# Reading a nanobody interface with a STAS domain protein

Let us begin with a tryptophan. It sat in a loop near the N-terminus of our target, a STAS domain-containing protein from Geodermatophilus, and formed part of a site that also took in a strand and a helical surface. Every structure and outcome here was computed, with no experimental measurement behind it.

The target sequence: MSQGTADTTTSGDPWTGADTRPQAPSFTATLDQVHGVVRTRGHLDALAADLLSGSIVALQRQGHRELTVQLRPLATIDADARRLLTDLAGRLAVDGVRLTFE

The starting nanobody: EVQLVESGGGLVQPGGSLRLSCAASGFDFDNFAMYWVRQAPGKGLEWVATILARTGKTYYVDSVKGRFTISRDNAKKSLYLQMNSLRAEDTAVYYCARISFSFEIGGDGRPALAYRGQGTLVTVSS

Folding the sequences together gives this model.
């Protein structure tokens, strides 16, 4: 059947899990699939924004019409990251999906 | 279900080249950043390269810069790693990978990865 295998870890990454790293994560994103919310912490640079875009599209594909990104606490966003997410919000709006940032 | 299948590994002499391929299915490949990671014998996983979905920007671990090139073909849902000027220390099982939907990026700027294939072995030896 399938040639590749998914890692056995559910929402975390087994080889980089928080307990095995010497430093705190620079960015985290946690999906609340029930409410269509992505909760973020840390500095949102272009890499984080690109990765976050995949998570947001996944929530859209689950049928959410209103999606929220919660930037908590004291989040900072690079100009490149802001442009990436603003562009995504525009593309989602064409599909009737409202993306907001809190 | 996310499926990632690596191929293209083999035995090669130092200074040689190989091109790895990864066939992806079961997810929206075009919207996810994709990664190559490797595991040398007896070692942990090492991030090798990243290609972003939106910008197409690429990032490499210092030890492979100038020698390896990551690329993607969204129409074929495929990820590639061109490896040139191979060295003995490049010997490893290579995996293509994608993050989970909930994710973290470590303090070193490298994202955590959740999905990978079975891997393809690259052996660089005289």
């Amino acid at each position: 059947m399938s040639q590749g295998t998914a890692d056995t870890t559910t929402s975390g990454d087994p080889w980089t899990g928080a307990d095995t790293r010497p430093q705190a994560p620079s960015f985290t994103a946690t999906l609340d699939q029930v409410h269509g919310v992505v909760r973020t912490r840390g500095h949102l640079d272009a890499l984080a924004a690109d990765l976050l875009s995949g998570s947001i599209v996944a929530l859209q594909r689950q049928g959410h019409r209103e999606l929220t990104v919660q930037l908590r606490p004291l989040a900072t966003i690079d100009a490149d990251a802001r442009r990436l997410l603003t562009d995504l919000a525009g593309r989602l709006a064409v599909d009737g999906v409202r993306l907001t940032f809190e | 279900e996310v499926q990632l299948v690596e191929s293209g590994g083999g035995l090669v002499q130092p200074g040689g080249s190989l091109r790895l391929s990864c066939a992806a299915s079961g997810f929206d490949f075009d919207n996810f950043a994709m990664y190559w990671v490797r595991q040398a014998p007896g070692k942990g996983l090492e991030w090798v390269a990243t290609i972003l979905a939106r910008t197409g920007k690429t990032y490499y671990v210092d030890s492979v810069k100038g020698r390896f090139t990551i690329s993607r073909d969204n129409a074929k849902k495929s990820l590639y790693l061109q490896m040139n000027s191979l060295r003995a220390e490049d010997t490893a099982v290579y995996y293509c990978a994608r993050i989970s939907f909930s994710f973290e990026i470590g303090g070193d700027g490298r994202p955590a990865l959740a999905y990978r294939g079975q891997g393809t072995l690259v052996t660089v030896s005289s």

Residues are numbered sequentially along each chain, without an antibody scheme. At the outset, that tryptophan, target W15, lay against binder L45, L113 and R116. CDR3 ran alongside the target strand from S26 to L31 and reached the helix around target L51. CDR2 gathered around target D50, while CDR1 met target G54, V57 and R61.

A script chose the substitutions, making each on the best design so far, which I'll call the baseline. The modelled pose usually shifted too, so take my explanations as inferences.

## G107D

Carrying G107D, the binder formed a predicted interaction that roughly matched the baseline's. This CDR3 glycine had skimmed target Q23 through S26, and the aspartate made a hydrogen bond, involving backbone, with S26. Elsewhere, binder Y59 gained target L47 while binder F32 lost target G54, among other exchanges. Gains and losses may have cancelled, and the starting design stayed.

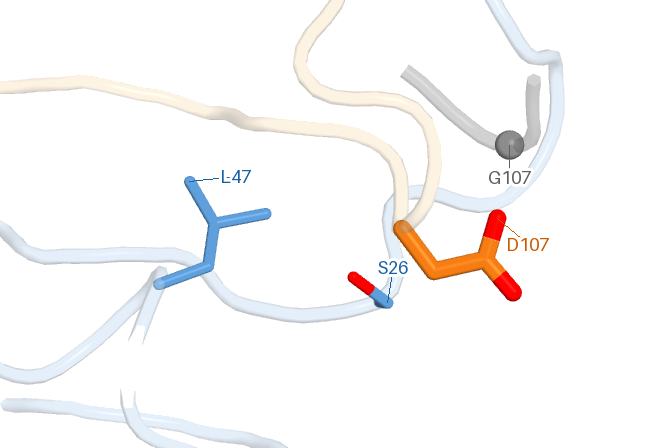
G107D beside target S26 and L47 in blue, with the old side chain gray, the new one orange, and the old binder laid onto the new pose. Each close-up shows one of several predicted models, with close polar atoms joined by dashes; the text counts only contacts that most of the models share.

## I99T

The I99T variant was expected to bind more strongly than the baseline. At this CDR3 position, both isoleucine and the smaller, more polar threonine rested against target L51, and the pose shift loosened binder E104 from target P25. Those contacts did not explain the gain. T99 was carried forward.

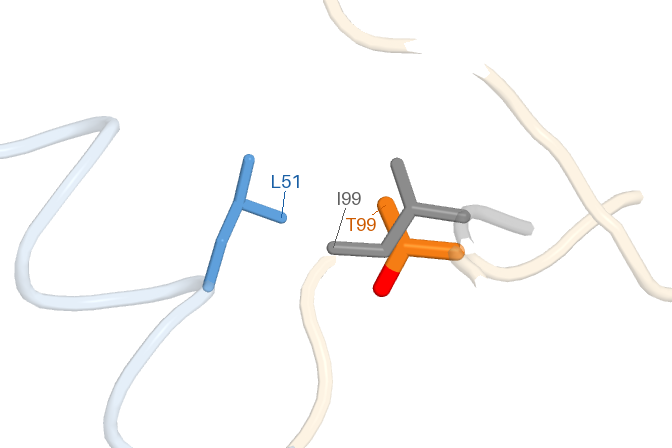
I99T next to target L51.

## D108A

Following D108A, the binder was predicted to hold the target less tightly. D108, in CDR3, had formed a salt bridge with target R21 in the starting design, but had no consistent partner in this baseline. Alanine merely grazed target Q23. Perhaps the charge still helped from a distance, or supported the loop's shape. D108 stayed.

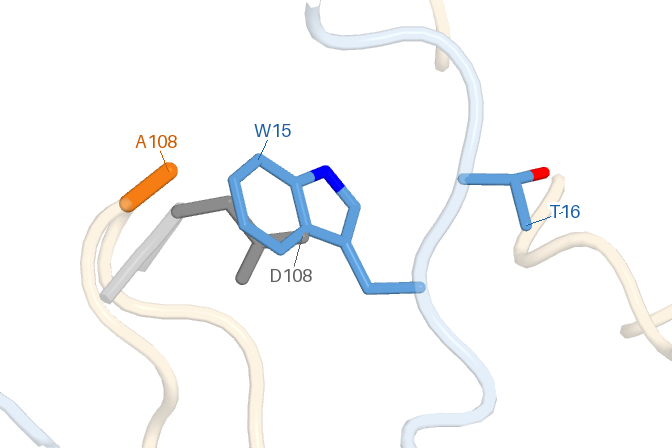
D108A, shown with target W15 and T16.

## E104S

In the calculations, E104S appeared to be about neutral. Glutamate and serine alike only brushed target P25, F27 and T28, which suggested that this CDR3 position needed neither a negative charge nor a long side chain. With no clear gain, the baseline kept E104.

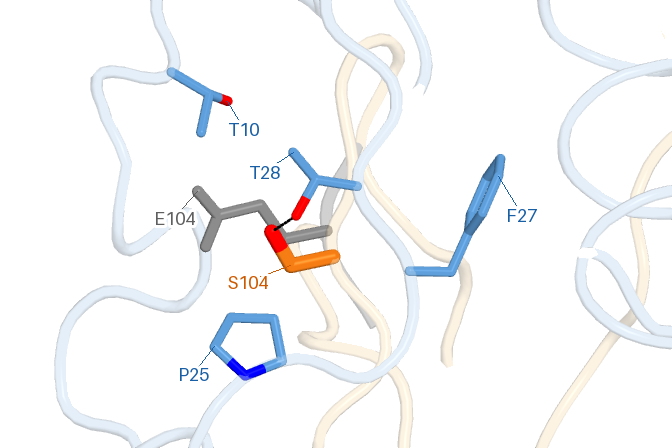
E104S near target P25, F27 and T28.

## R110Y

For predicted binding, R110Y was harmful. The CDR3 arginine lay against target W15, and so did the tyrosine. Arginine can engage an indole ring through a cation–π interaction, so losing the charge may have weakened a contact that otherwise survived. Arginine was retained.

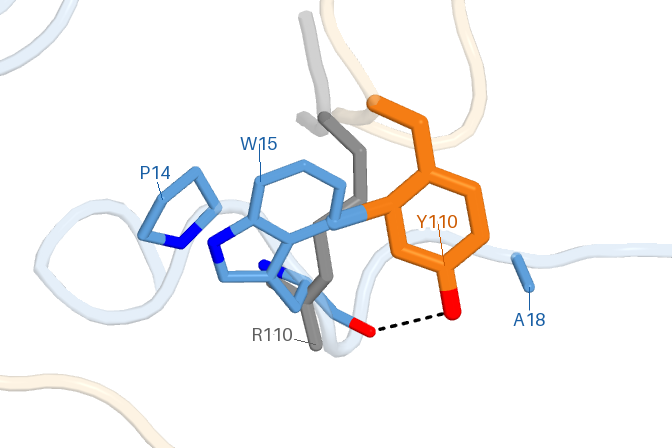
R110Y with target P14, W15 and A18, the old binder laid onto the new pose.

## A114D

With A114D, the modelled interaction was weaker than the baseline's. The alanine, late in CDR3, had no regular target partner, and aspartate made only glancing contact with target T8 and T9. A charge with nothing to pair with may have been a liability, although the contacts offered little evidence. The substitution was dropped.

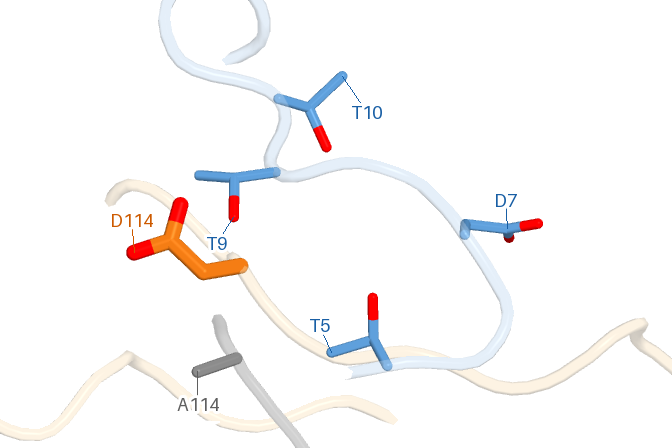
A114D near target T5, D7, T9 and T10.

## F101R

The F101R variant was predicted to show weaker binding than the baseline. This CDR3 phenylalanine nestled among target L31, Q33, A58 and L59. Arginine kept target L31 and A58, along with a backbone hydrogen bond to S55, but gave up Q33 and L59; binder T99 also left target L51. This largely nonpolar patch was probably a poor home for a charge, and the baseline stood.

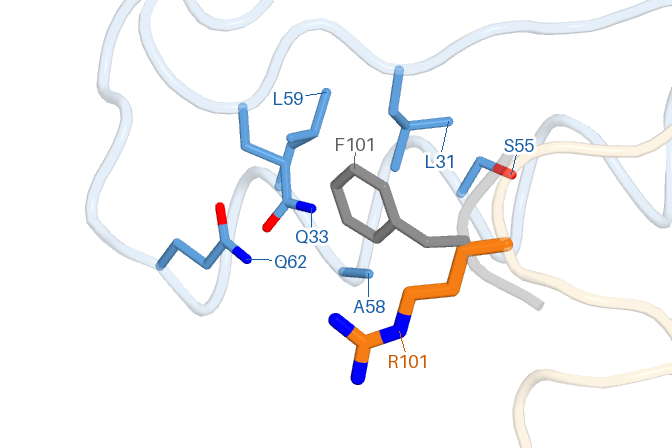
F101R among target L31, Q33, S55, A58 and L59.

## Y115W

After Y115W, the binder was expected to bind less tightly. The tyrosine at the end of CDR3 had no persistent target contact, whereas tryptophan met target G4, T5 and A6. So why no benefit? That N-terminal stretch was plausibly flexible, and holding it still may have cost more than the contact returned. Y115 remained.

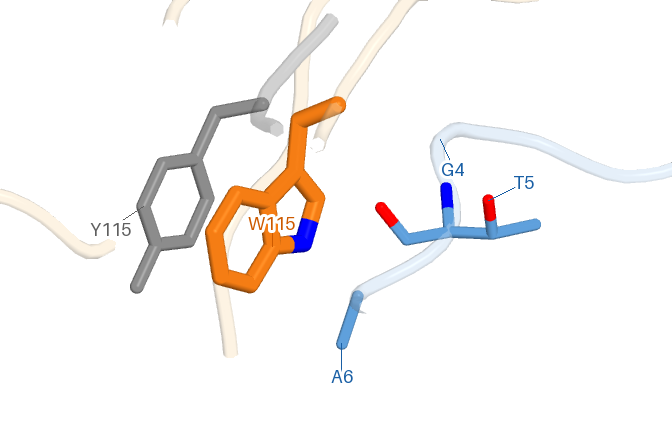
Y115W beside target G4, T5 and A6.

## E104L

According to the predictions, E104L appeared to compromise binding. Leucine settled against target P25, which glutamate had only skirted. Recall that serine was tolerated here, so the lost charge was an unlikely culprit. More plausibly, this CDR3 position suited a polar side chain better than a greasy one. Leucine was not kept.

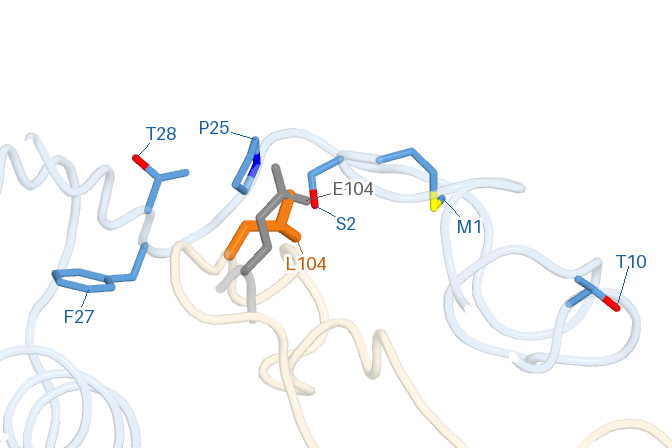
E104L with target P25, F27 and T28.

## G109N

For computed binding, G109N was detrimental. The CDR3 glycine lightly touched target L47, and asparagine added only faint contact with target S26 and D45. Binder D108 even regained its salt bridge with target R21, so the contacts left the loss unexplained. The loop may have needed glycine's backbone freedom, and G109 stayed.

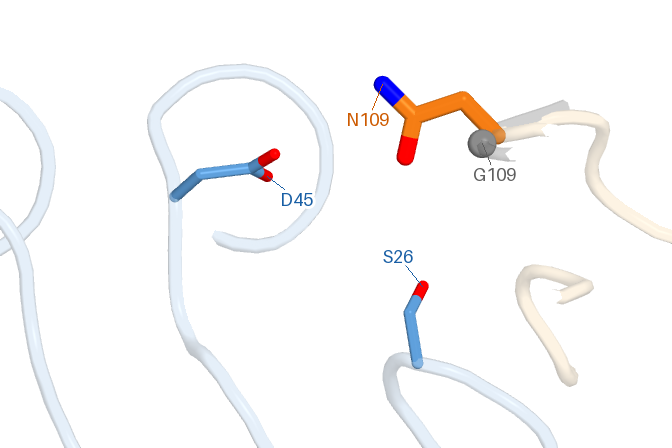
G109N near target S26 and D45.

## L52Q

Carrying L52Q in CDR2, the binder made a weaker predicted interaction than the baseline did. Both side chains leaned on target D50, but in the variant, binder R54 lost its contact with target L84. Leucine may have seated this loop better than the polar glutamine could, and it was retained.

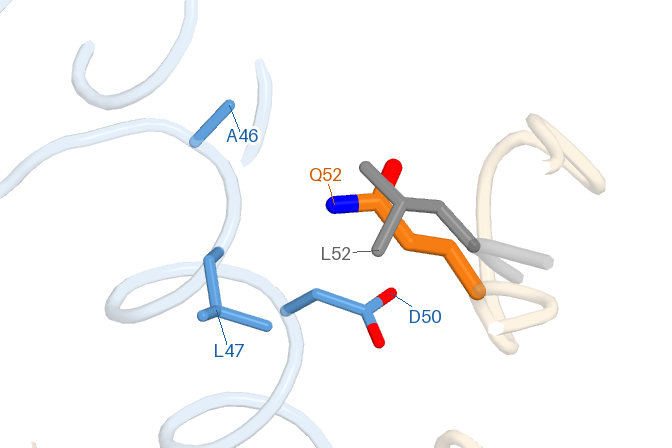
Binder L52Q beside target A46, L47 and D50.

## N31L

The N31L variant was expected to bind far more strongly than the baseline. In CDR1, asparagine had rested on target V57; leucine spread across V57, A58 and R61. A nonpolar side chain likely suited this helical face, including the hydrocarbon stem of the arginine.

Notice also what happened around it. Binder D30 gained a salt bridge with target R61, and binder F101 closed onto target G54 and S55 while leaving Q33. The benefit probably combined local fit with better seating along the helix. N31L joined I99T in the baseline.

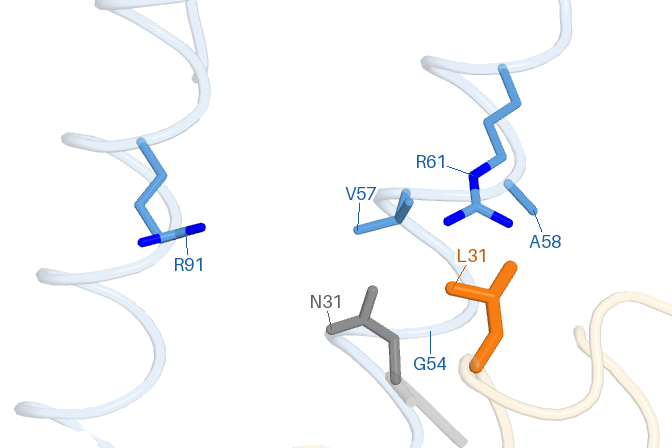
Binder N31L with target G54, V57, A58 and R61.

## F101L

Following F101L, the binder was predicted to grip the target more tightly. Leucine preserved the contacts with target L31, S55 and A58 and the backbone hydrogen bond to S55, letting go of G54. Taken with the arginine variant, this suggested that the patch favored a nonpolar side chain and accommodated a compact one more easily than a ring. L101 entered the baseline.

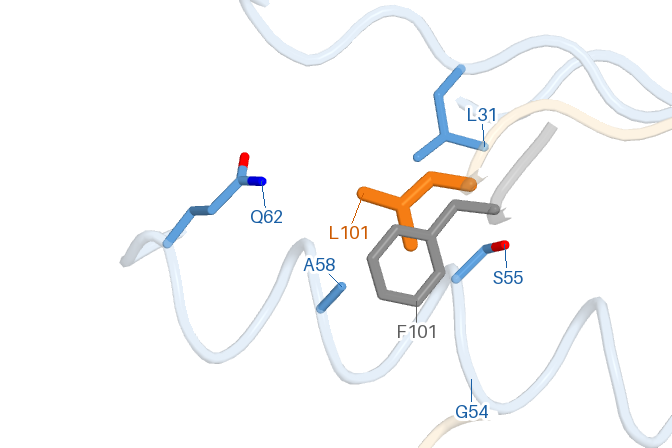
F101L among target L31, G54, S55 and A58.

## F103H

In the models, F103H appeared to compromise binding severely. This CDR3 phenylalanine sat between target F27 and A29 on the strand and target L51 and L52 on the helix. Histidine kept the backbone pairing with A29 and added hydrogen bonds to target S55 and the L51 backbone, but lost close contact with target F27 and L52. Other contacts rearranged too, with binder T99 leaving target L51. The new polar bonds apparently could not repay the lost hydrophobic burial, and F103 stayed.

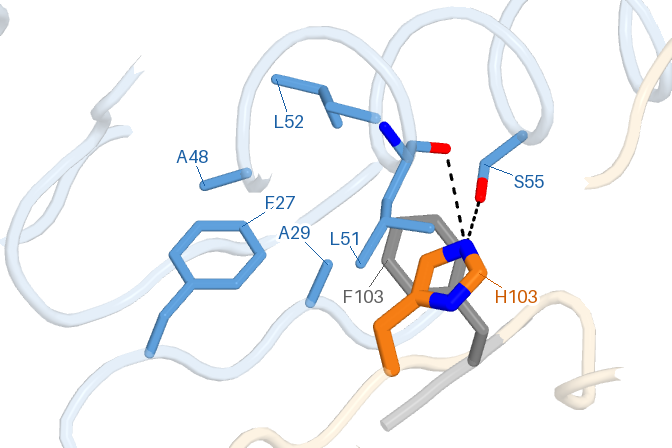
F103H amid target F27, A29, L51, L52 and S55.

## T99P

For predicted affinity, T99P was unfavorable. Proline still touched target L51, but CDR1 loosened: binder D30 lost its salt bridge with target R61, and binder L31 slipped off target G54 and A58. Proline's constrained backbone at the base of CDR3 may have altered how the binder sat. Threonine was kept.

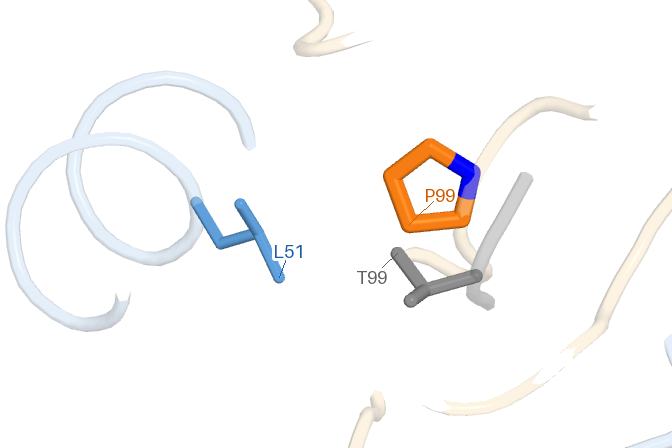
T99P next to target L51.

## I105F

With I105F, the computed interaction fell below the baseline's. Like the CDR3 isoleucine, phenylalanine contacted target F27, L47, A48 and L51 and paired with the backbone of S26 and F27, although a further hydrogen bond to S26 disappeared. The larger ring may have strained a space that isoleucine already filled. I105 remained.

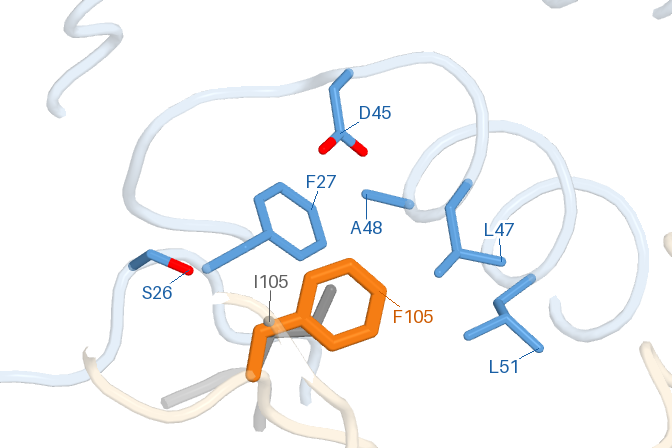
I105F among target S26, F27, L47, A48 and L51.

## F103Y

The F103Y variant was predicted to bind more weakly than the baseline. Tyrosine retained the phenylalanine's contacts and added hydrogen bonds to the backbone of target A48 and L52, while binder L45 lost its backbone pairing with target T16. As with histidine, though less drastically, burying a polar group seemed to cost more than its bonds supplied. The baseline was unchanged.

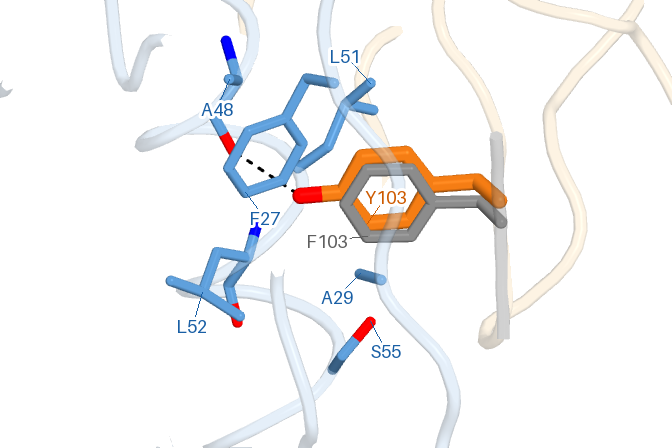
F103Y amid target F27, A29, A48, L51 and L52.

## E104F

After E104F, the binder was expected to hold on less tightly. In this baseline, glutamate lay against target P25 and T28, and phenylalanine did the same. Meanwhile, binder L31 lost target G54, and binder L45 lost its backbone bond to target T16. Echoing leucine, hydrophobic bulk here seemed a poor fit, so E104 stayed.

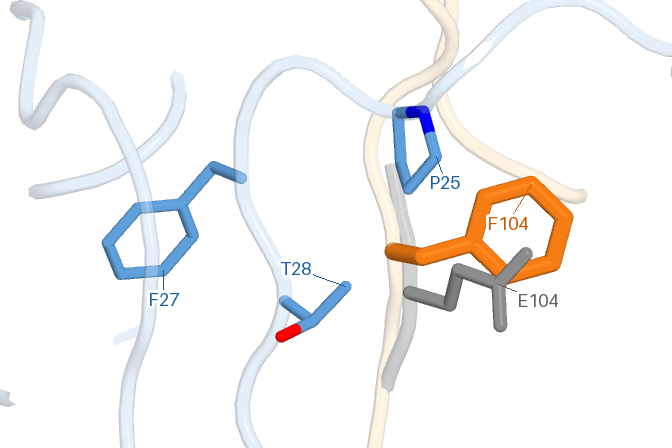
E104F beside target P25, F27 and T28.

## D28Y

By the calculations, D28Y appeared to weaken binding. The CDR1 aspartate formed a salt bridge with target R61, whereas tyrosine simply lay against that arginine. The pose held, though binder L31 lost touch with target G54. Charge pairing was probably worth more here than an aromatic contact, and D28 was retained.

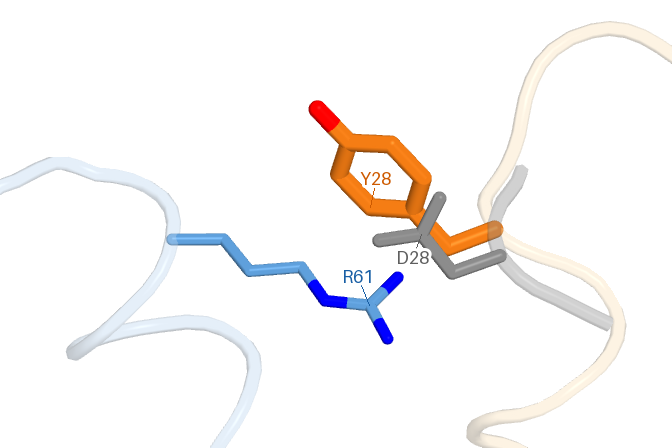
D28Y next to target R61.

## N31L/I99T/F101L

That brings us to the best design, N31L/I99T/F101L. It was predicted to bind far better than the starting nanobody, and its interface was modelled with confidence.

Its sequence: EVQLVESGGGLVQPGGSLRLSCAASGFDFDLFAMYWVRQAPGKGLEWVATILARTGKTYYVDSVKGRFTISRDNAKKSLYLQMNSLRAEDTAVYYCARTSLSFEIGGDGRPALAYRGQGTLVTVSS

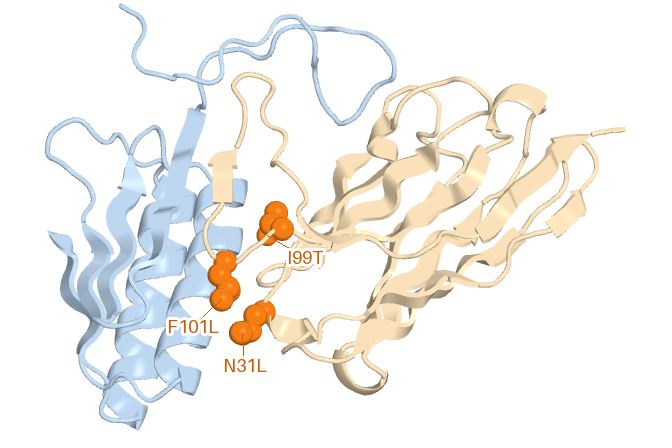
The whole final complex, with the target pale blue, the binder pale orange and the N31L/I99T/F101L side chains as orange spheres.

So what did this target want? In CDR3, the predictions favored backbone pairing with the target strand, together with well-sized nonpolar side chains: leucine at binder position 101, phenylalanine at 103 and isoleucine at 105. Threonine did best of the residues tried at 99, while 104 accepted glutamate or serine.

Along the helix, they favored leucine at binder position 31, with binder D28 and D30 pairing with target R61, and leucine at binder position 52 beside target D50. Our opening tryptophan, target W15, ended up surrounded by binder framework residues V37, L45 and W47 and by CDR3 residues R110, P111 and L113, with arginine preferred to tyrosine at 110.

The predictions argued against a positive charge at binder position 101, polar rings at 103, hydrophobic bulk at 104, a larger ring-bearing side chain at 105 and proline at 99. They also favored keeping the acid at 28 and leaving binder D108, G109, A114 and Y115 alone, however little those four touched the target. Above all, they favored a snug nonpolar fit against the strand and helix over extra hydrogen bonds buried between them.